# Reading a nanobody interface with a DUF1971 protein

Our target is a DUF1971 domain-containing protein from Sphingomonadaceae.

Target sequence: MTVPIAERGPPLPSGARAYRRIGPFGADAIPAGLLRRHDLKEGAWGLLSVLAGSIRFHWDDETGGARLLKTGDTMLIPPCVPHHLERQGSVTIEIAFCAP

Starting nanobody, numbered sequentially along the chain: QVQLVESGGGLVQAGGSLRLSCAASGSTSSIFAMGWYRQAPGKQRELVAAIFVLDVTHYADSVKGRFTISRGNAKNTVYLQMNSLSVEDTAVYYCAAQRLSGGTASVREEKYDYWGQGTQVTVSS

Predicted structure:
Amino acid sequence: MTVPIAERGPPLPSGARAYRRIGPFGADAIPAGLLRRHDLKEGAWGLLSVLAGSIRFHWDDETGGARLLKTGDTMLIPPCVPHHLERQGSVTIEIAFCAP
Amino acid sequence: QVQLVESGGGLVQAGGSLRLSCAASGSTSSIFAMGWYRQAPGKQRELVAAIFVLDVTHYADSVKGRFTISRGNAKNTVYLQMNSLSVEDTAVYYCAAQRLSGGTASVREEKYDYWGQGTQVTVSS
């Protein structure tokens, strides 16, 4: 199964596999680095899943934009594109990091 | 386009097990998530379980611990292992598949692009 193109940046390459999973995190346990502007290294993708509640995702590139992610939502995050998460209340999230 | 074909339904005694299969064919390279929904007579269709790329899974509260969703080796087939079945699990079970839209996907029923014809599961007491 091939993963389609993310909203920004390159699509997930065929055969990509998760090399690290972090979480689940409740709102107060989300690592602070995720709440500040950051990016993933070249060749690394993130798969952000909201298991409960909601959280706002922000693009921090020139175009910008934000999305409210709710329970059951999953977002593909490409390499090298700055972004951050913003707490809105209670939430539980998980992140899988993957690479070819 | 994508076609989904369910199999494995049937009649089973309460406490028993069944394994449902869903085979996807056609333009499957864009599928980001697949899942199982069920509809009992007179009720709204509801999520049972969904599996996203990288094997991220979601389950309805009513089936957690009893049902397991998984992918086959080719990743175009999805299974639902149903254990400890009760009469409340009686329903038509539908396979569904979703493409990634705007960088996101969801377990919400209206986000699924493709649906199978359904397979009947009947649990007798």

Every structure and effect on binding here is a computed guess, presumably reasonable, but not a measurement.

## Phenylalanine 52 to tyrosine, glycine 103 to valine

Our first candidate, carrying both substitutions, is predicted to bind far less tightly than the starting design, our baseline. Originally, binder Phe52 rests on target Thr74, and binder Gly103 pairs backbones with target Leu76. The candidate cannot be placed reliably, so we cannot single out either change.

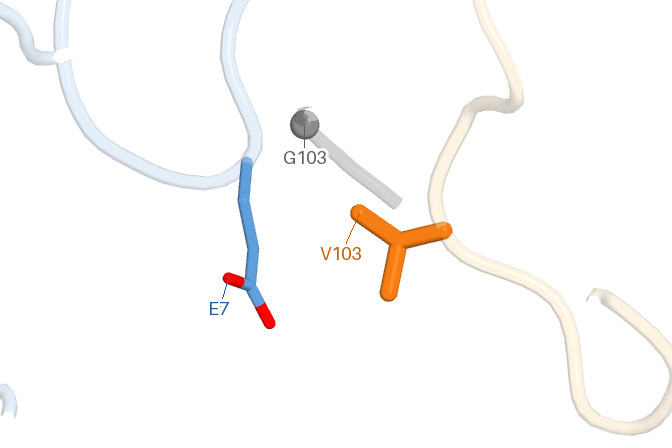
Glycine 103 to valine, overlaid on the baseline pose near target Glu7, with old side chains gray, new ones orange and target residues blue. Each close-up shows one of several predicted models, with close polar atoms joined by dashes; some don't hold up in repeat predictions, and the text doesn't count them.

## Isoleucine 31 to leucine

Predicted binding strength with leucine seems level with the baseline. Neither isomer makes a lasting target contact from this CDR1 position, and we keep isoleucine.

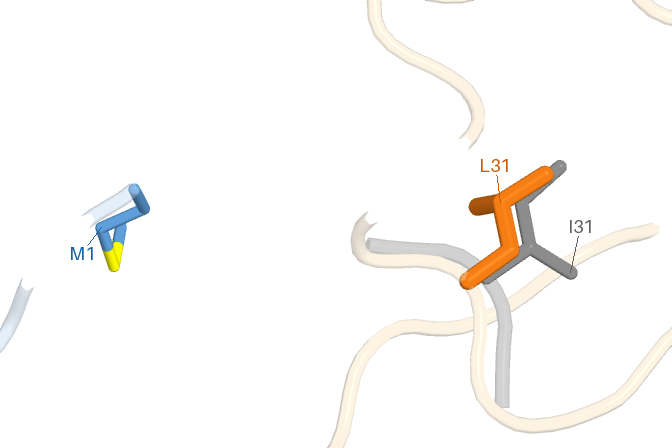
Isoleucine 31 to leucine, with target Met1.

## Serine 29 to threonine, leucine 54 to phenylalanine

For this pair, modelled affinity is diminished. Binder position 29 stays out of contact. In CDR2, Phe54 keeps leucine's packing against target Leu47 and Cys98 and adds Leu12, Ala16 and Leu76, but its backbone loses the hydrogen bond to target Arg21. That may be a poor trade, and we keep the baseline.

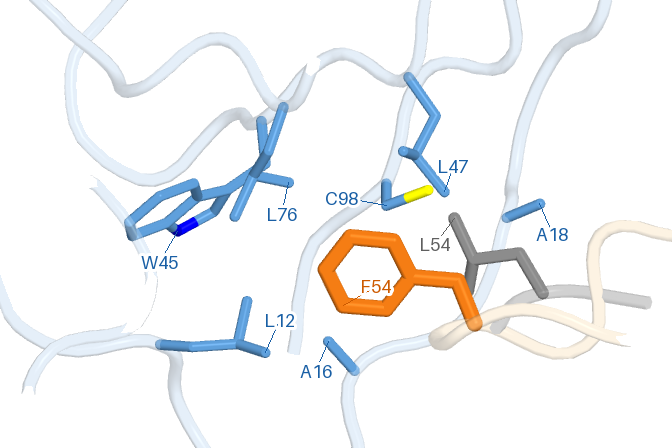
Leucine 54 to phenylalanine, among target Leu12, Ala16, Leu47, Leu76 and Cys98.

## Alanine 33 to leucine

This variant is expected to bind less tightly than the baseline. Neither residue steadily touches the target, so the effect is probably indirect: binder Phe32 picks up target Leu76, while binder His58 leaves target Gly72. Alanine stays.

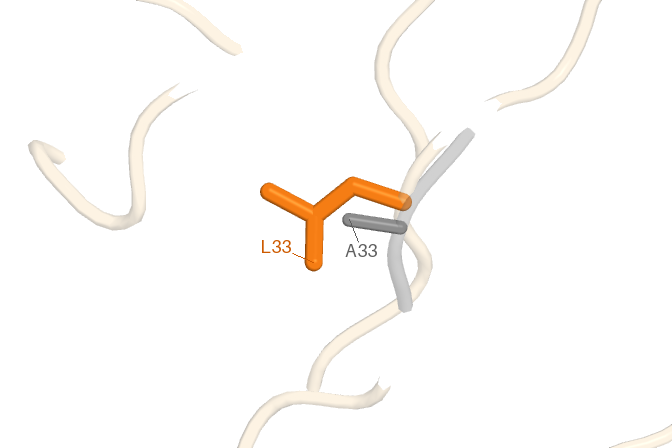
Alanine 33 to leucine, with no target residue close enough to draw.

## Glycine 103 to tyrosine, threonine 104 to glycine

Computed binding strength for this CDR3 pair seems far lower, so we set it aside. Binder Tyr103 keeps the backbone bond to target Leu76 and reaches Ile5. But where binder Thr104 lies against target Arg67 and Met75, glycine merely brushes Thr74. Lost packing, a looser loop or the bulky ring could each contribute.

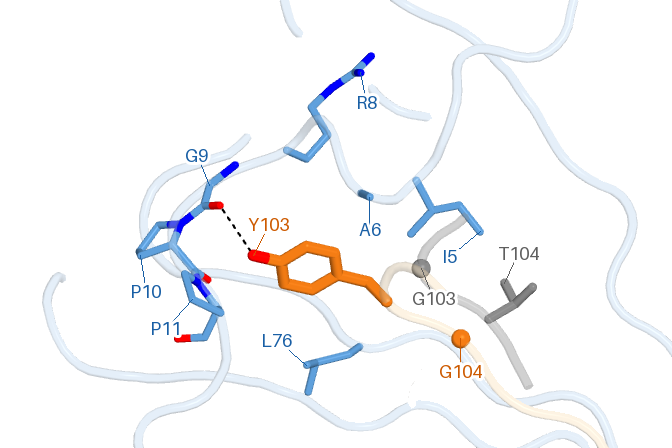
Glycine 103 to tyrosine and threonine 104 to glycine, near target Ile5, Arg8 and Leu76.

## Threonine 104 to glutamate

With glutamate, predicted affinity falls below the baseline. Binder Glu104 preserves the packing on target Arg67 and Met75 and even forms a salt bridge with Arg67, while binder Val53 loses target Leu47. Perhaps the ion pair fails to repay the cost of stripping water from its charges. We do not take it forward.

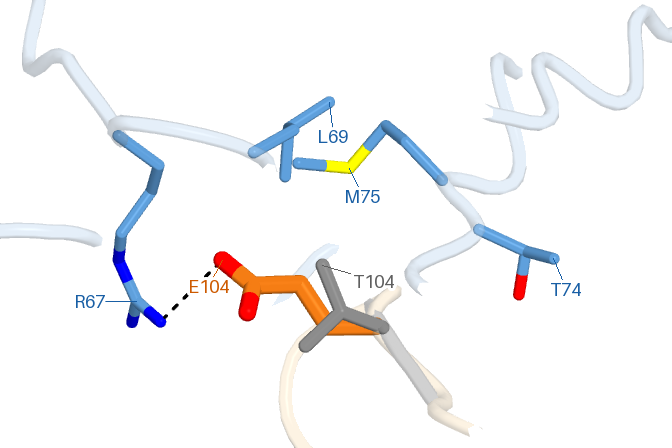
Threonine 104 to glutamate, beside target Arg67, Leu69 and Met75.

## Glycine 103 to asparagine, alanine 105 to asparagine

The double asparagine variant is predicted to bind more tightly, and becomes our baseline. Binder Asn103 retains glycine's backbone pairing, adds side-chain hydrogen bonds to the backbone of target Arg8 and Leu76, and leans on Trp59. Next door, the backbone of binder Gly102 now bonds to target Glu7.

Binder Asn105 simply continues alanine's backbone pairing with target Thr74. An amide can both donate and accept hydrogen bonds, which suits exposed backbone, but this candidate cannot separate the substitutions.

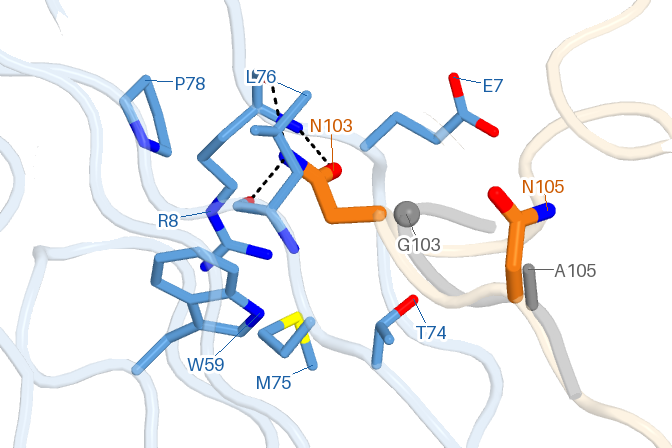
Glycine 103 and alanine 105 to asparagine, with target Arg8, Trp59, Thr74 and Leu76.

## Threonine 104 to tyrosine

Modelled binding strength with tyrosine seems higher than for the new baseline. There, binder Thr104 hydrogen-bonds to target Arg67. Tyrosine instead spreads across target Arg67, Leu69, Asp73 and Met75, and hydrogen-bonds to Asp73. A broad ring with a polar tip plausibly suits this partly greasy, partly charged patch. We carry it forward.

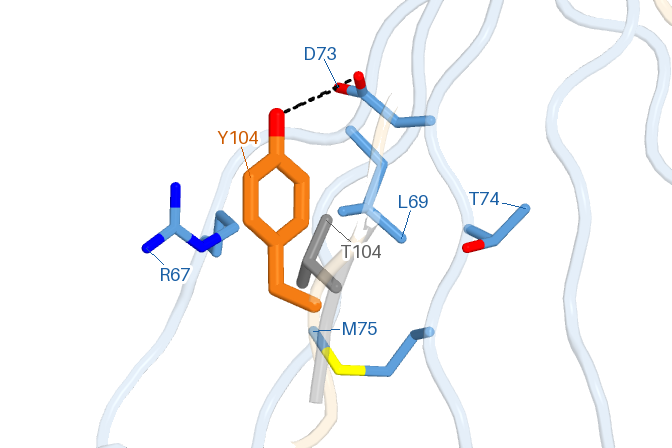
Threonine 104 to tyrosine, with target Arg67, Leu69, Asp73 and Met75.

## Leucine 54 to tyrosine, histidine 58 to serine

For these substitutions together, expected affinity drops sharply, and we keep neither. In the baseline, binder Leu54 nestles among target Arg17, Ala18, Leu47, Ala96 and Cys98, and binder His58 covers target Gly72. The candidate has no dependable bound structure, so crowding at 54 and lost packing at 58 remain guesses.

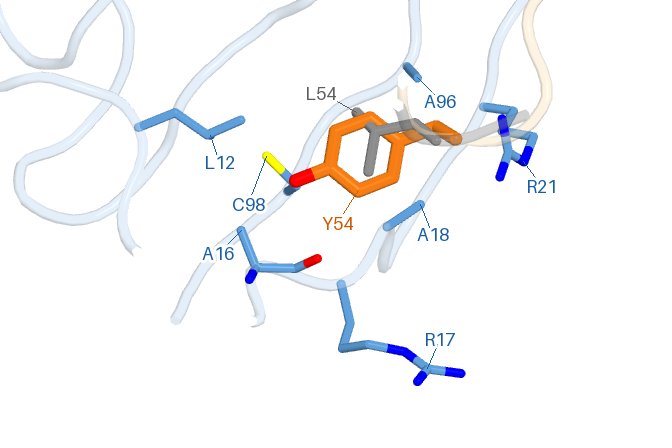
Leucine 54 to tyrosine, overlaid on the baseline pose near target Arg17, Arg21, Ala96 and Cys98.

## Valine 53 to isoleucine

The isoleucine variant is computed to bind about as tightly as the baseline. Both side chains only graze target Leu12 and Leu47, so the extra carbon apparently finds little to do. Valine remains.

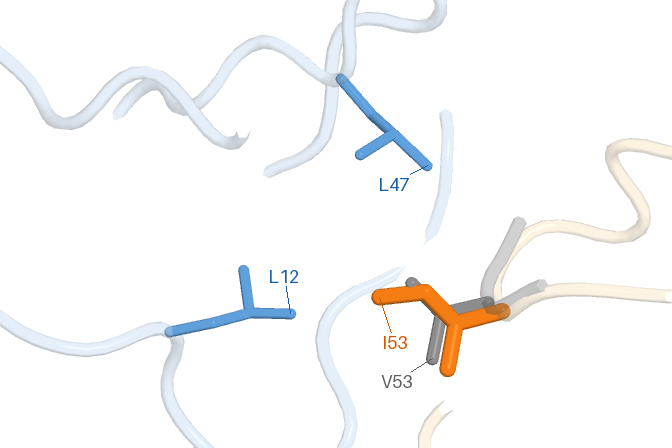
Valine 53 to isoleucine, near target Leu12 and Leu47.

## Asparagine 103 to leucine

Predicted binding strength with leucine seems lower. It still touches target Glu7 and Trp59, keeps the backbone pairing, and adds packing against Leu76 and Pro78. What it cannot supply is asparagine's side-chain hydrogen bonding to the target backbone, which suggests polarity matters here. We keep asparagine.

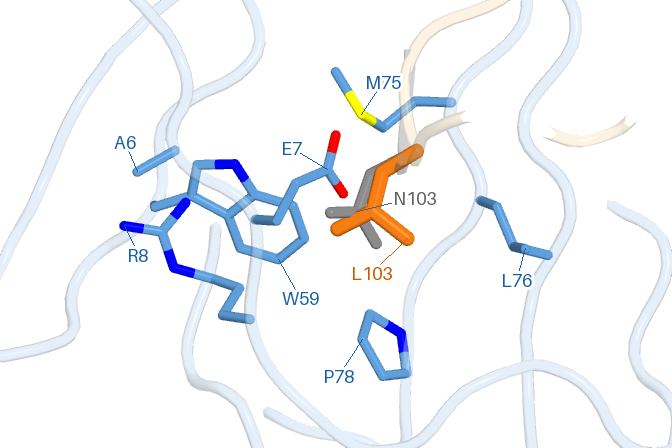
Asparagine 103 to leucine, among target Glu7, Trp59, Leu76 and Pro78.

## Histidine 58 to phenylalanine

With phenylalanine, modelled affinity improves, giving us a new baseline. Histidine contacts only target Gly72, whereas binder Phe58 also reaches target Leu51 and Thr74. The more hydrophobic ring probably covers these strands better. Elsewhere, binder Val56 meets target Leu47, and binder Ser106 bonds to the backbone of target Gly72.

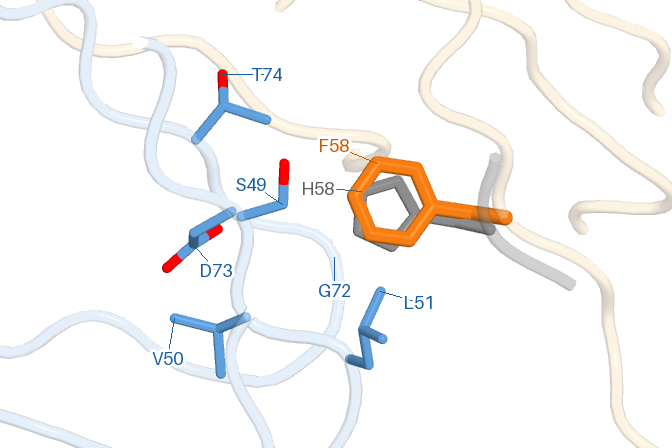
Histidine 58 to phenylalanine, with target Leu51, Gly72 and Thr74.

## Valine 107 to histidine

This candidate is expected to bind far less tightly, so valine stays. Both residues touch target Gly72 and pair with its backbone, so the local contacts do not explain the drop. Losses appear elsewhere, including binder Leu100 against target Leu76 and binder Ser106's bond to Gly72, perhaps reflecting a disturbed loop.

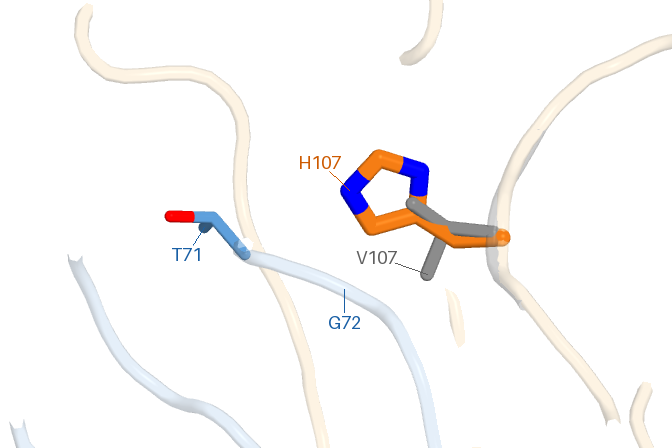
Valine 107 to histidine, beside target Thr71 and Gly72.

## Arginine 108 to histidine

Computed binding strength with histidine seems level with the baseline. Binder Arg108 forms a salt bridge with target Asp73 in the starting design, but by now has no persistent contact, and histidine only skims Asp73. There appears to be little to lose, and arginine remains.

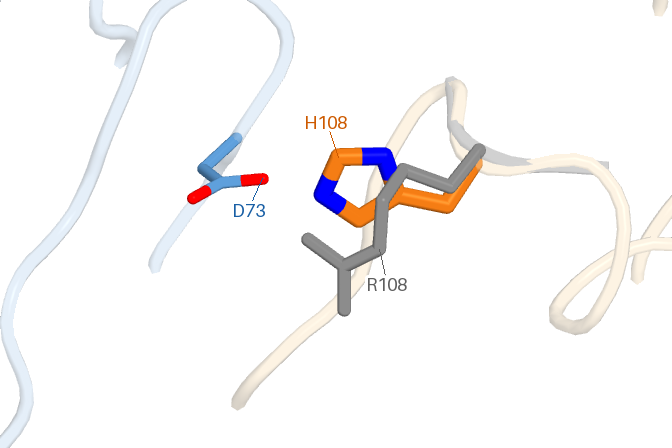
Arginine 108 to histidine, near target Asp73.

## Asparagine 103 to tyrosine

With tyrosine here, predicted affinity is diminished. The ring reaches target Ile5 and Pro78 and bonds to the backbone of Gly9, but gives up Trp59 and asparagine's side-chain bonds to Arg8 and Leu76. Its polar group probably sits too far out to replace the amide. The baseline stands.

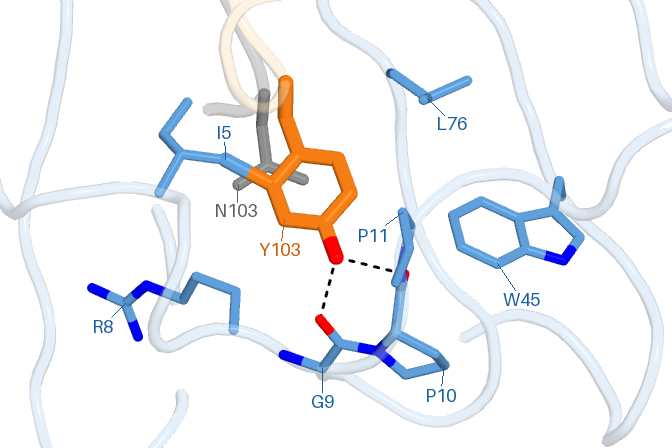
Asparagine 103 to tyrosine, among target Ile5, Arg8, Gly9 and Leu76.

## Valine 56 to arginine

The arginine variant is modelled to bind about as tightly as the baseline. It exchanges valine's contact with target Leu47 for Ser49, Leu51 and a salt bridge to Glu94. Meanwhile, binder Phe58 loses target Leu51. Gains and losses may cancel, and we keep valine.

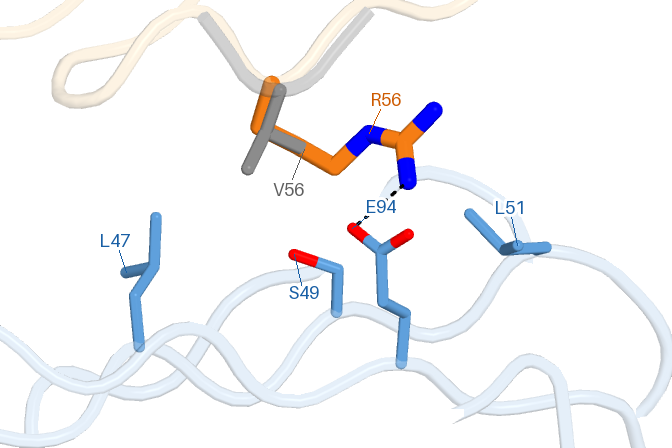
Valine 56 to arginine, with target Leu47, Ser49, Leu51 and Glu94.

## Phenylalanine 58 to asparagine, serine 106 to asparagine

Expected binding strength for this pair seems far lower, and neither goes forward. We remove both the ring covering target Leu51, Gly72 and Thr74 and the hydroxyl bonding to target Gly72 and Asp73. Either loss could matter, but no trustworthy arrangement emerges to show us.

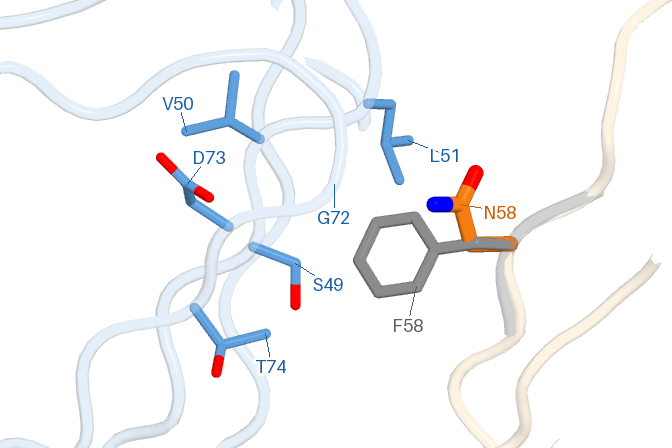
Phenylalanine 58 to asparagine, overlaid on the baseline pose near target Leu51, Gly72 and Thr74.

## Asparagine 105 to serine

With serine, computed affinity is retained, and the baseline is unchanged. Backbone pairing with target Thr74 persists with alanine, asparagine or serine, so this position probably works mainly through its backbone.

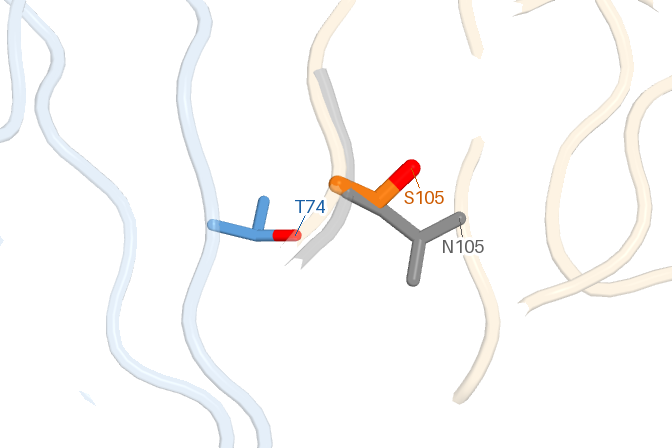
Asparagine 105 to serine, beside target Thr74.

## Asparagine 103 to serine

This serine variant is predicted to bind less tightly. It keeps the bond to target Arg8's backbone and the backbone pairing with Leu76, but loses the side-chain bond to Leu76 and the contact with Trp59. Serine appears too short to do the whole job, so asparagine stays.

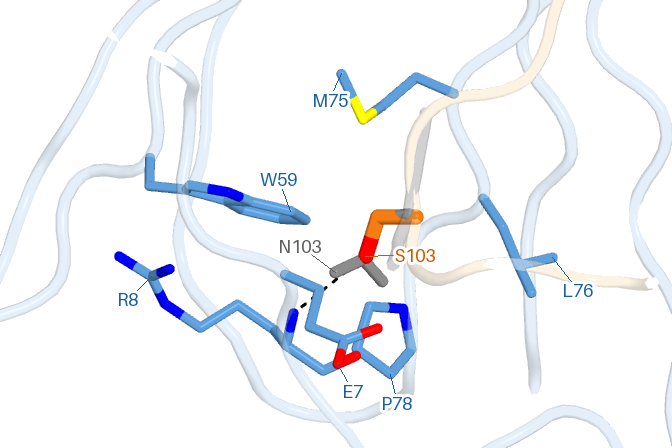
Asparagine 103 to serine, with target Glu7, Arg8, Trp59 and Leu76.

## What this target wants from a binder

Our best design combines histidine 58 to phenylalanine, glycine 103 to asparagine, threonine 104 to tyrosine and alanine 105 to asparagine. Its predicted binding is far stronger than at the start, and its interface is confidently modelled.

Final sequence: QVQLVESGGGLVQAGGSLRLSCAASGSTSSIFAMGWYRQAPGKQRELVAAIFVLDVTFYADSVKGRFTISRGNAKNTVYLQMNSLSVEDTAVYYCAAQRLSGNYNSVREEKYDYWGQGTQVTVSS

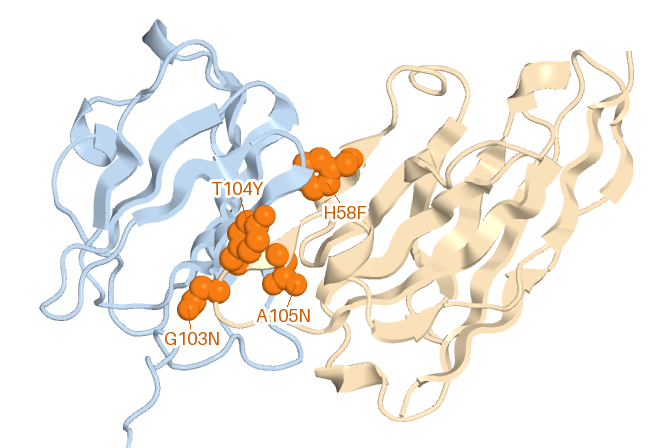
The whole final complex, with the target pale blue, the binder pale orange and the substituted side chains as orange spheres.

The predictions favor a CDR3 whose backbone at 103, 105 and 107 pairs with target Leu76, Thr74 and Gly72. Along that strand, they prefer asparagine at 103, apparently for its reach to the target backbone, and tyrosine at 104 for the mixed patch around target Met75. Binder Ser106 supplies a hydroxyl to target Asp73, and binder Leu100 rests on target Leu76.

In CDR2, they favor hydrophobic cover: binder Phe58 over target Leu51 and Thr74, alongside the retained Phe52 and Leu54, whose backbone bonds to target Arg21. The single substitutions tried at binder positions 31, 53, 56, 105 and 108 make little difference.

They disfavor leucine at 33, glutamate at 104, histidine at 107, and leucine, tyrosine or serine in place of Asn103. Aromatic rings at 54 also look risky, though we see them only in paired substitutions. On this surface, extra packing or a new salt bridge is no guarantee of tighter predicted binding.